Q: The starting design is a nanobody against the alkaline proteinase inhibitor of Yersinia ruckeri.

Target: SSLVLPKVGDLSGQWQLQLNVSGAKICDIELKNTPITPDLIWHASGDTDCLSQLLGSAPQGWRPTPDGIMLTDETGSAVAFFERAQNGYENTLPDDAGVIVLRRVQE

Nanobody: EVQLVESGGGLVQPGRSLTLSCAASGSISINGYMGWYRQAPGKQRELVAAIHGVYTTYADSVKGRFTISRDNAKNSIYLQMNSLRPEDTALYYCARYDLARRGHLYWGQGTQVTVSS

Co-folded model of the target and the binder:
């Protein structure tokens, strides 16, 4: 099934967020394997100014979902959801206004 | 609890300008995705312009004539509409996209723009 919950260890690591328009700034974000709340929320950190501009606030946590990745604040309240897509994870803005792409940094 | 209040609409002659304003109230920051949409009678609502952080997007039909901007101190966005044409006649809506809820937009009530001799 396409709704299998990914393991935290499989998604943790270095990621980048970018709006898919020419010249868009790339925001670095790390999805950590360190829990904030055991089994519910894990630490996230990154370029706070870039992330705030792109997402409205800088996330401090994350969690996997069956269909994507939820970025959260430190209490687990949702900041932005990224659904699984062919080339990573995406938040598709309405009315063809663009796509915010969350993709893993290759090492 | 987010409220978006549009203003600045009216009746203008072709070639003139208008500035639309959208004030956001409540606890929600305007730094996320904010947009202006319009709906002419009998037509589907369409994106006119969006601002998302420092990035802006415009519909092809308004590029070069319309400018979206943000004023964080007033918690407001604006649409400067220059060189108005009769086909710009529509009800204009301000919207904010909830990045955490797929497909969810918060809408204002709209402000009417009519371009007519």
């Amino acid at each position: 099934s396409s709704l299998v919950l990914p393991k935290v260890g499989d998604l943790s690591g270095q990621w980048q967020l970018q709006l898919n328009v020419s010249g868009a700034k790339i925001c670095d974000i790390e999805l950590k394997n360190t829990p904030i709340t055991p089994d519910l929320i894990w630490h996230a950190s990154g370029d706070t100014d870039c992330l705030s501009q792109l997402l409205g606030s800088a996330p401090q946590g994350w969690r996997p979902t069956p269909d994507g990745i939820m970025l959260t604040d430190e209490t687990g309240s949702a900041v932005a959801f990224f659904e699984r897509a062919q080339n990573g994870y995406e938040n598709t803005l309405p009315d063809d206004a663009g796509v915010i792409v969350l993709r893993r940094v290759q090492e | 609890e987010v409220q978006l209040v549009e203003s600045g609409g009216g009746l203008v002659q072709p070639g003139r300008s208008l500035t639309l304003s959208c004030a956001a109230s409540g606890s929600i920051s305007i730094n996320g995705y904010m947009g202006w949409y319009r709906q002419a009678p009998g037509k589907q609502r369409e994106l006119v312009a969006a601002i998302h952080g420092v990035y802006t997007t415009y519909a092809d039909s308004v590029k070069g004539r319309f400018t979206i901007s943000r004023d964080n101190a007033k918690n407001s966005i604006y649409l400067q509409m220059n060189s108005l044409r009769p086909e710009d006649t529509a009800l204009y809506y301000c919207a904010r996209y909830d990045l955490a809820r797929r497909g969810h937009l918060y809408w204002g009530q709209g402000t009417q723009v009519t371009v007519s001799s």

How does it sit on the target?

A: All structures and outcomes here are computed, with nothing measured in the laboratory. Numbering runs sequentially along each chain, without an antibody scheme.

The nanobody's Y33 and Y97 lie against target loop residues L93 and P94, while framework Y37 and L47 meet the neighboring D95. In CDR2, H52 and Y55 cover a hydrophobic patch including target L19, V21 and I100. In CDR3, L99 rests on target L55 and A80, and R102 forms a salt bridge with target E83.

Q: What happens in the first trial, N31E+Y55W, in CDR1 and CDR2?

A: Predicted affinity falls, so the starting design remains the current lead. E31 gains a hydrogen bond to target S52. W55 still covers target L19, V21 and A24, but only leans on K25, whose backbone the tyrosine hydrogen-bonds. Losing that hydroxyl may be the cost, though neither replacement is tested alone.

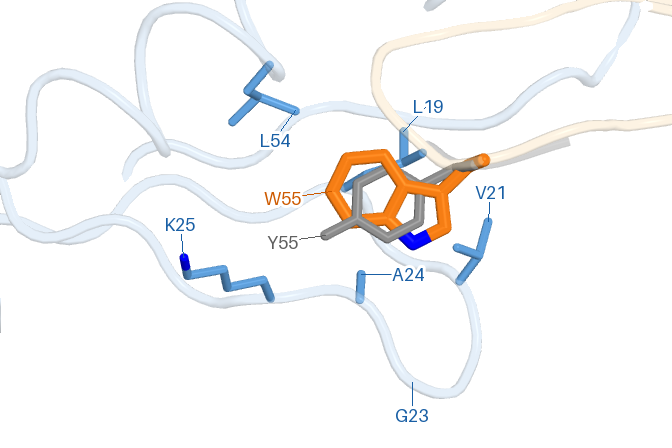
Y55W beside target L19, V21, A24 and K25, with the old side chain gray, the new one orange and target residues blue. Dashes in these pictures mark polar contacts in a single prediction; the text goes by what most predictions agree on, which may be fewer bonds.

Q: What about Y97T, in CDR3?

A: It is predicted to be tolerated, without displacing the current lead. Threonine loses the hydrogen bond to the target's T92 backbone and only grazes L93 and P94. Binder R102 trades its salt bridge for contact with target F81, and binder L99 reaches target I100, which may compensate.

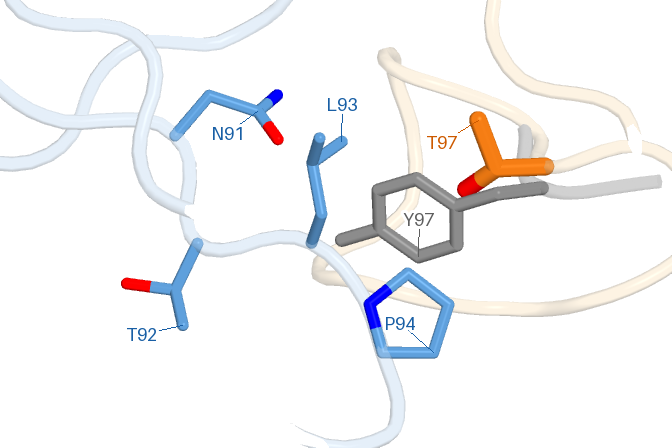
Y97T beside target N91, T92, L93 and P94.

Q: And V54E+L105V, in CDR2 and CDR3?

A: The modelled interaction is about as strong as before, and neither replacement is kept. Both positions are peripheral, which probably explains it. E54 brushes target Q53 where valine has no lasting contact, and V105 gives up leucine's faint touch on target P94.

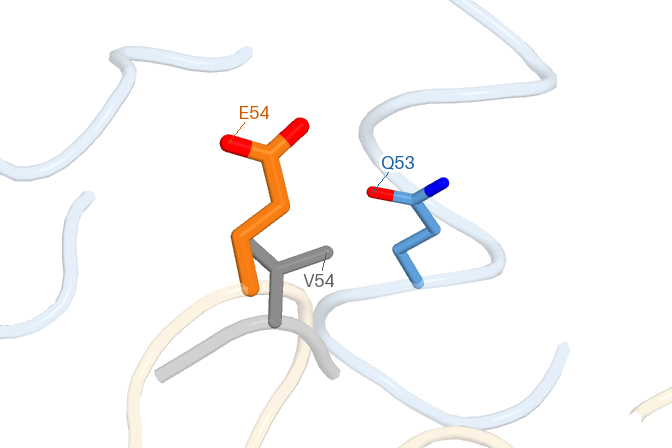
V54E near target Q53.

Q: How does Y33M+A100Y, in CDR1 and CDR3, fare?

A: The calculation disfavors it, and it is dropped. Methionine keeps contact with target L93 and A97 but loses P94. Y100 extends alanine's contact with target A78 to V79 and A80. Covering more of that strand is evidently not enough, but the contacts do not show which replacement is responsible.

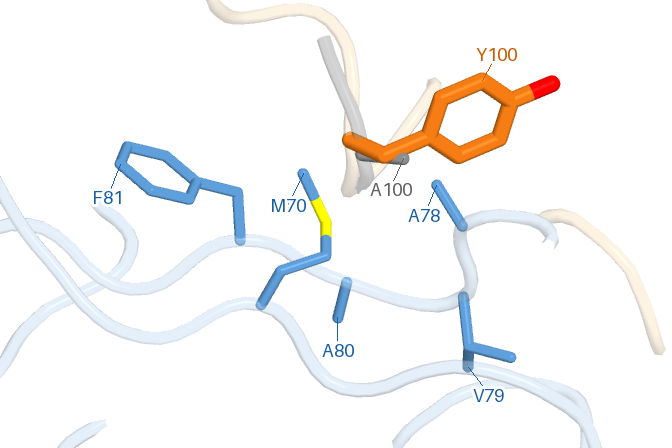
A100Y with target A78, V79 and A80.

Q: What does I30T+G53S do in CDR1 and CDR2?

A: Predicted affinity rises slightly, making this the current lead. Neither isoleucine nor threonine at binder position 30 holds on to the target, and S53 only skims target Q53, as glycine does. The contacts leave this small gain unexplained.

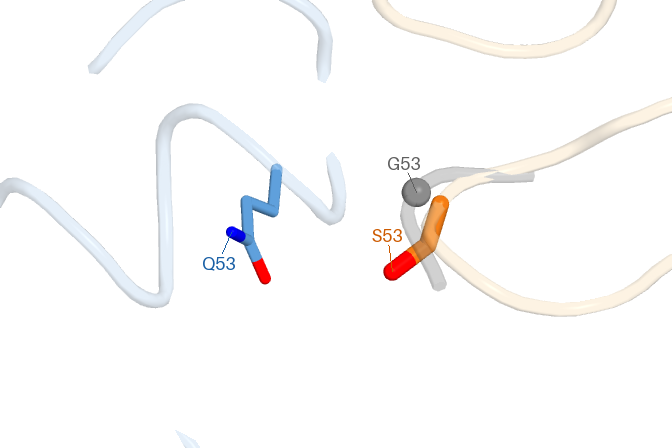
G53S near target Q53.

Q: From there, what of S53T+Y97V?

A: Predicted affinity hardly moves, so the current lead stands. T53, with its extra methyl group, settles against target L54. V97 keeps nonpolar contact with target L93 and P94 but cannot hydrogen-bond to the T92 backbone. Together with Y97T, this suggests that the tyrosine is dispensable here.

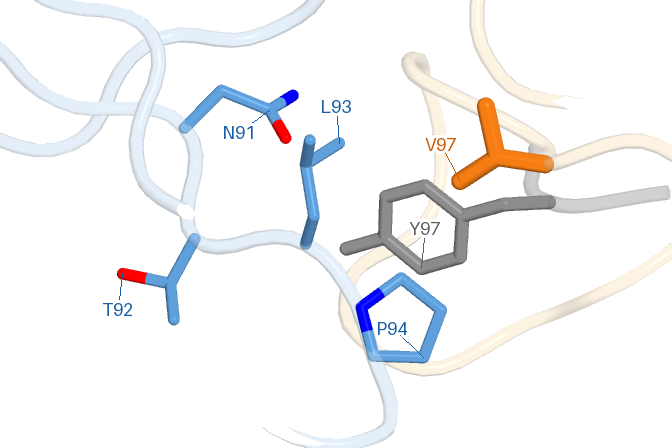
Y97V beside target N91, T92, L93 and P94.

Q: How about Y33W+R102Y?

A: The pair is neutral in the calculation and is not carried forward. Like tyrosine, W33 covers target L93, P94 and A97, but it lacks the hydrogen bond to D95 that binder Y33 makes in the current lead. Y102 exchanges the salt bridge to target E83 for contact with F81, so a positive charge there seems optional.

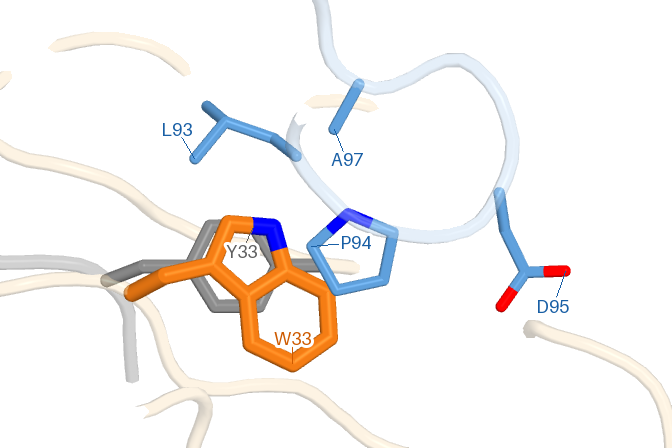
Y33W against target L93, P94, D95 and A97.

Q: And Y33L+S53D?

A: This is expected to leave affinity about level, and the current lead stays. The smaller L33 reaches only target L93, while D53 lies against target Q53. Binder H52 loses its previous contacts and meets target L19 instead. Why these losses cost so little is unclear, though a new backbone hydrogen bond between binder G32 and target Q53 may help.

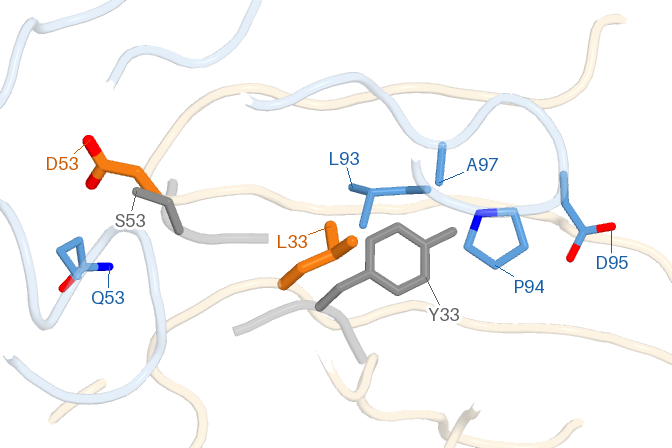
Y33L+S53D with target Q53, L93, P94, D95 and A97.

Q: What comes of Y33F+H52Y?

A: The pair is predicted to be tolerated, with no advantage, and is set aside. F33 retains target P94 and A97, but loses L93 and, having no hydroxyl, the bond to D95. Y52 preserves histidine's hydrogen bond to the target's L54 backbone, and its larger ring adds contact with L19 and L54. Gains and losses may cancel.

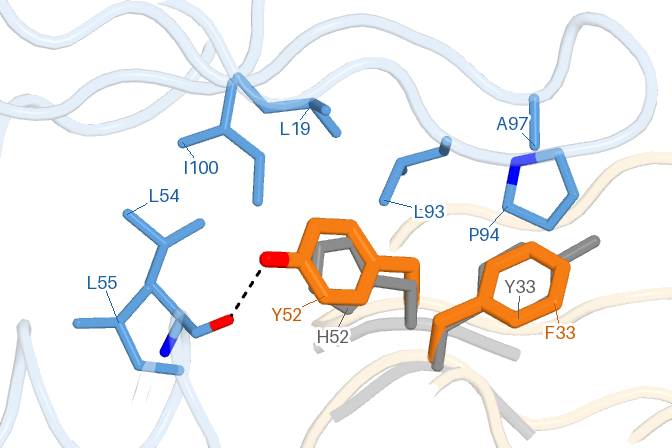
Y33F+H52Y among target L19, L54, L93, P94, A97 and I100.

Q: What about Y33W+L99Y, in CDR1 and CDR3?

A: The modelled interaction gets much stronger, and this becomes the current lead. Y99 keeps leucine's contacts with target L55 and A80, and its backbone still hydrogen-bonds to F81 and N91. It also reaches target L54 and I100 and hydrogen-bonds to the L54 backbone. Tyrosine seems to suit this site because its ring fills hydrophobic space while its hydroxyl finds a polar partner. W33 again gives up the bond to target D95, so Y99 is the likelier source of the gain.

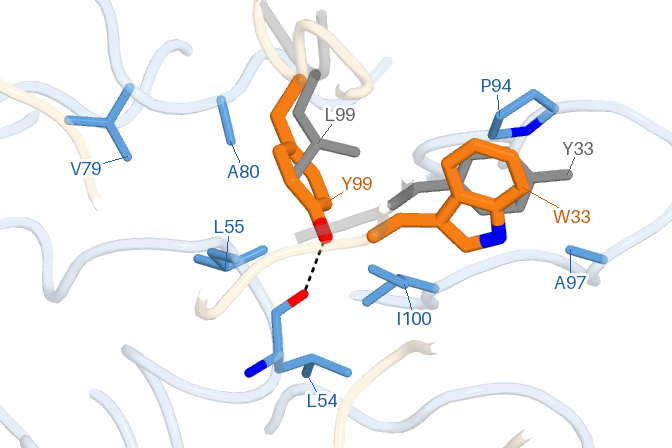
Y33W+L99Y among target L54, L55, A80, P94, A97 and I100.

Q: What does the reversal W33Y do alone?

A: It is slightly favored by the calculation and joins the current lead. Tyrosine loses contact with target L93 but keeps P94 and A97 and restores the hydrogen bond to D95, plausibly the source of its edge. The design now differs from the I30T+G53S version only by L99Y, which ties the large predicted gain to that replacement.

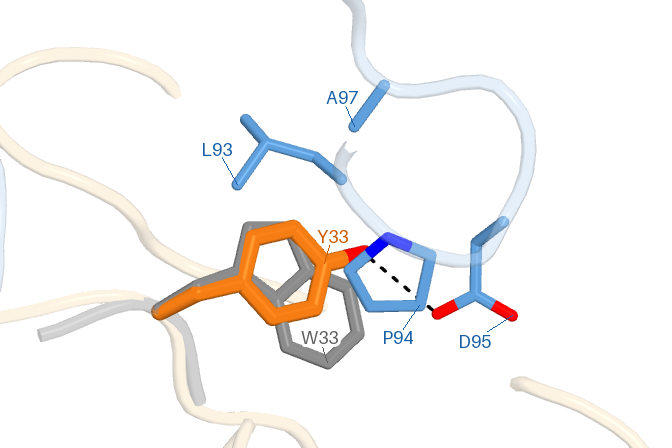
W33Y against target L93, P94, D95 and A97.

Q: And H52Y by itself?

A: Predicted affinity is essentially unchanged, so histidine stays. Both residues touch target L93 and hydrogen-bond to the L54 backbone. Tyrosine adds packing against target L19 and L54, while binder A100 loses target A78. The larger ring appears to bring no net benefit.

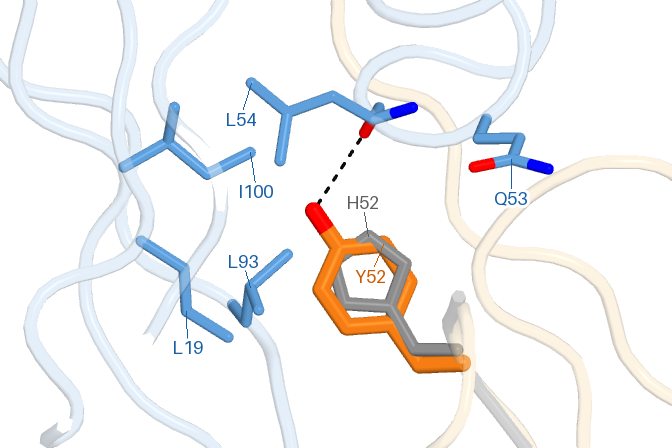
H52Y among target L19, Q53, L54, L93 and I100.

Q: How does N31F+Y99L turn out?

A: It is predicted to be severely damaging and is discarded. F31 loses asparagine's contact with target G56 and finds no stable substitute. L99 keeps the bonds made by its own backbone, but no longer reaches target L54 or I100. Hydrogen bonds from binder Y33 to target D95 and binder Y97 to target N91 also vanish. Undoing L99Y probably accounts for most of the drop.

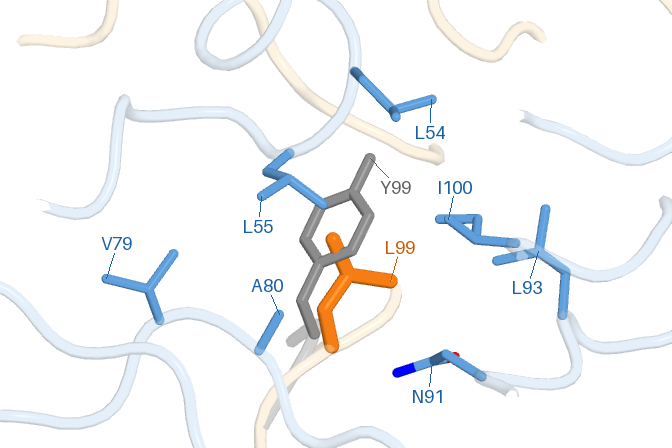
Y99L among target L54, L55, A80, N91 and I100.

Q: What is the effect of H52I+R102N?

A: The calculation shows no real preference, leaving the current lead in place. I52 rests on target L54 and L93 without histidine's hydrogen bond. N102 loses the salt bridge to target E83 and merely brushes T92. Either those polar contacts contribute little, or new backbone hydrogen bonds from binder G32 and S53 to target Q53 make up for them.

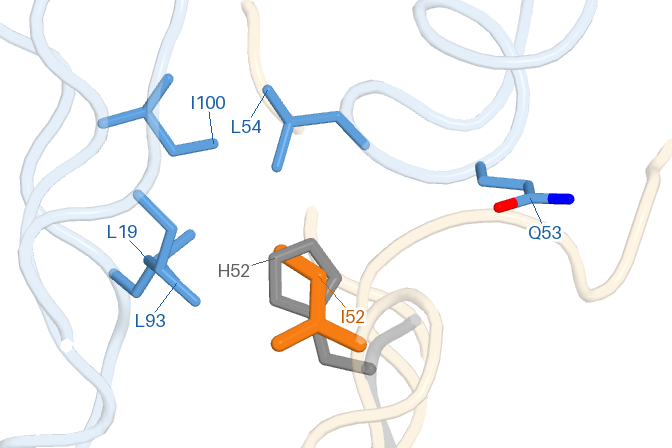
H52I among target L19, Q53, L54, L93 and I100.

Q: And V54T+Y99L?

A: This pair is expected to reduce affinity sharply, and it is not adopted. T54 makes only glancing contact with target Q53, where valine has nothing steady. L99 again forfeits the packing on target L54 and I100 and the hydrogen bond to the L54 backbone, and binder Y33 and Y97 lose the same bonds as with N31F+Y99L. A large fall alongside two different partners points to Y99L.

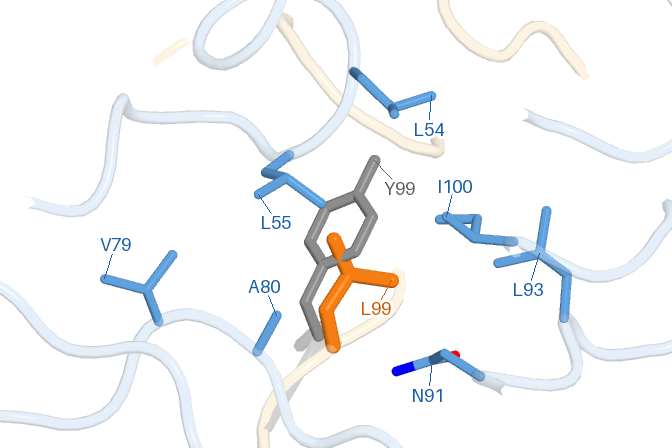
Y99L with target L54, L55, V79, A80 and I100.

Q: Which design is best overall?

A: It carries I30T+G53S+L99Y. Its predicted affinity is far higher than that of the start, and its interface is modelled with confidence.

Sequence: EVQLVESGGGLVQPGRSLTLSCAASGSISTNGYMGWYRQAPGKQRELVAAIHSVYTTYADSVKGRFTISRDNAKNSIYLQMNSLRPEDTALYYCARYDYARRGHLYWGQGTQVTVSS

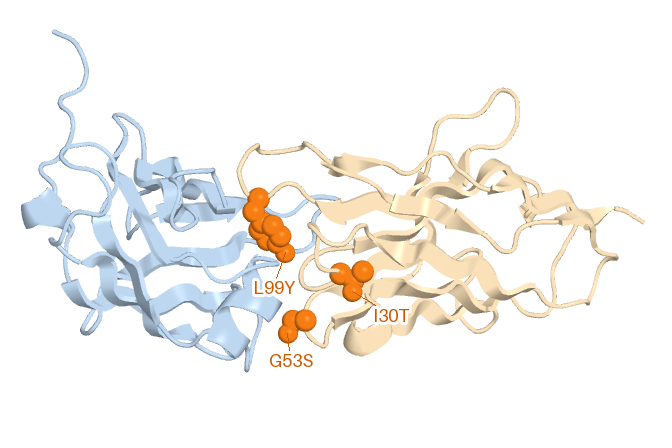
The whole final complex, with the target pale blue, the binder pale orange and the side chains of I30T+G53S+L99Y as orange spheres.

Q: What does this target want from a binder?

A: Above all, the predictions favor tyrosine at binder position 99, with its ring among target L54, L55, A80 and I100 and a hydrogen bond to the L54 backbone. At binder position 33 they slightly prefer tyrosine to tryptophan, apparently because it can both cover target P94 and bond to D95. Framework Y37 and L47 also meet that aspartate, though they are never varied.

Other binder positions look more permissive. Position 52 accepts histidine, tyrosine or isoleucine against target L54 and L93. Position 97 accepts threonine or valine, and 102 can lose its charge, although much of this evidence comes from paired replacements.

The predictions argue most strongly against returning to leucine at 99. They also disfavor N31E+Y55W and Y33M+A100Y, so keeping binder Y55 beside target L19 and V21, and the small A100 beside target A78, is the cautious choice. Added bulk brings a clear predicted benefit only at 99, where it supplies hydrophobic packing and a new hydrogen bond together.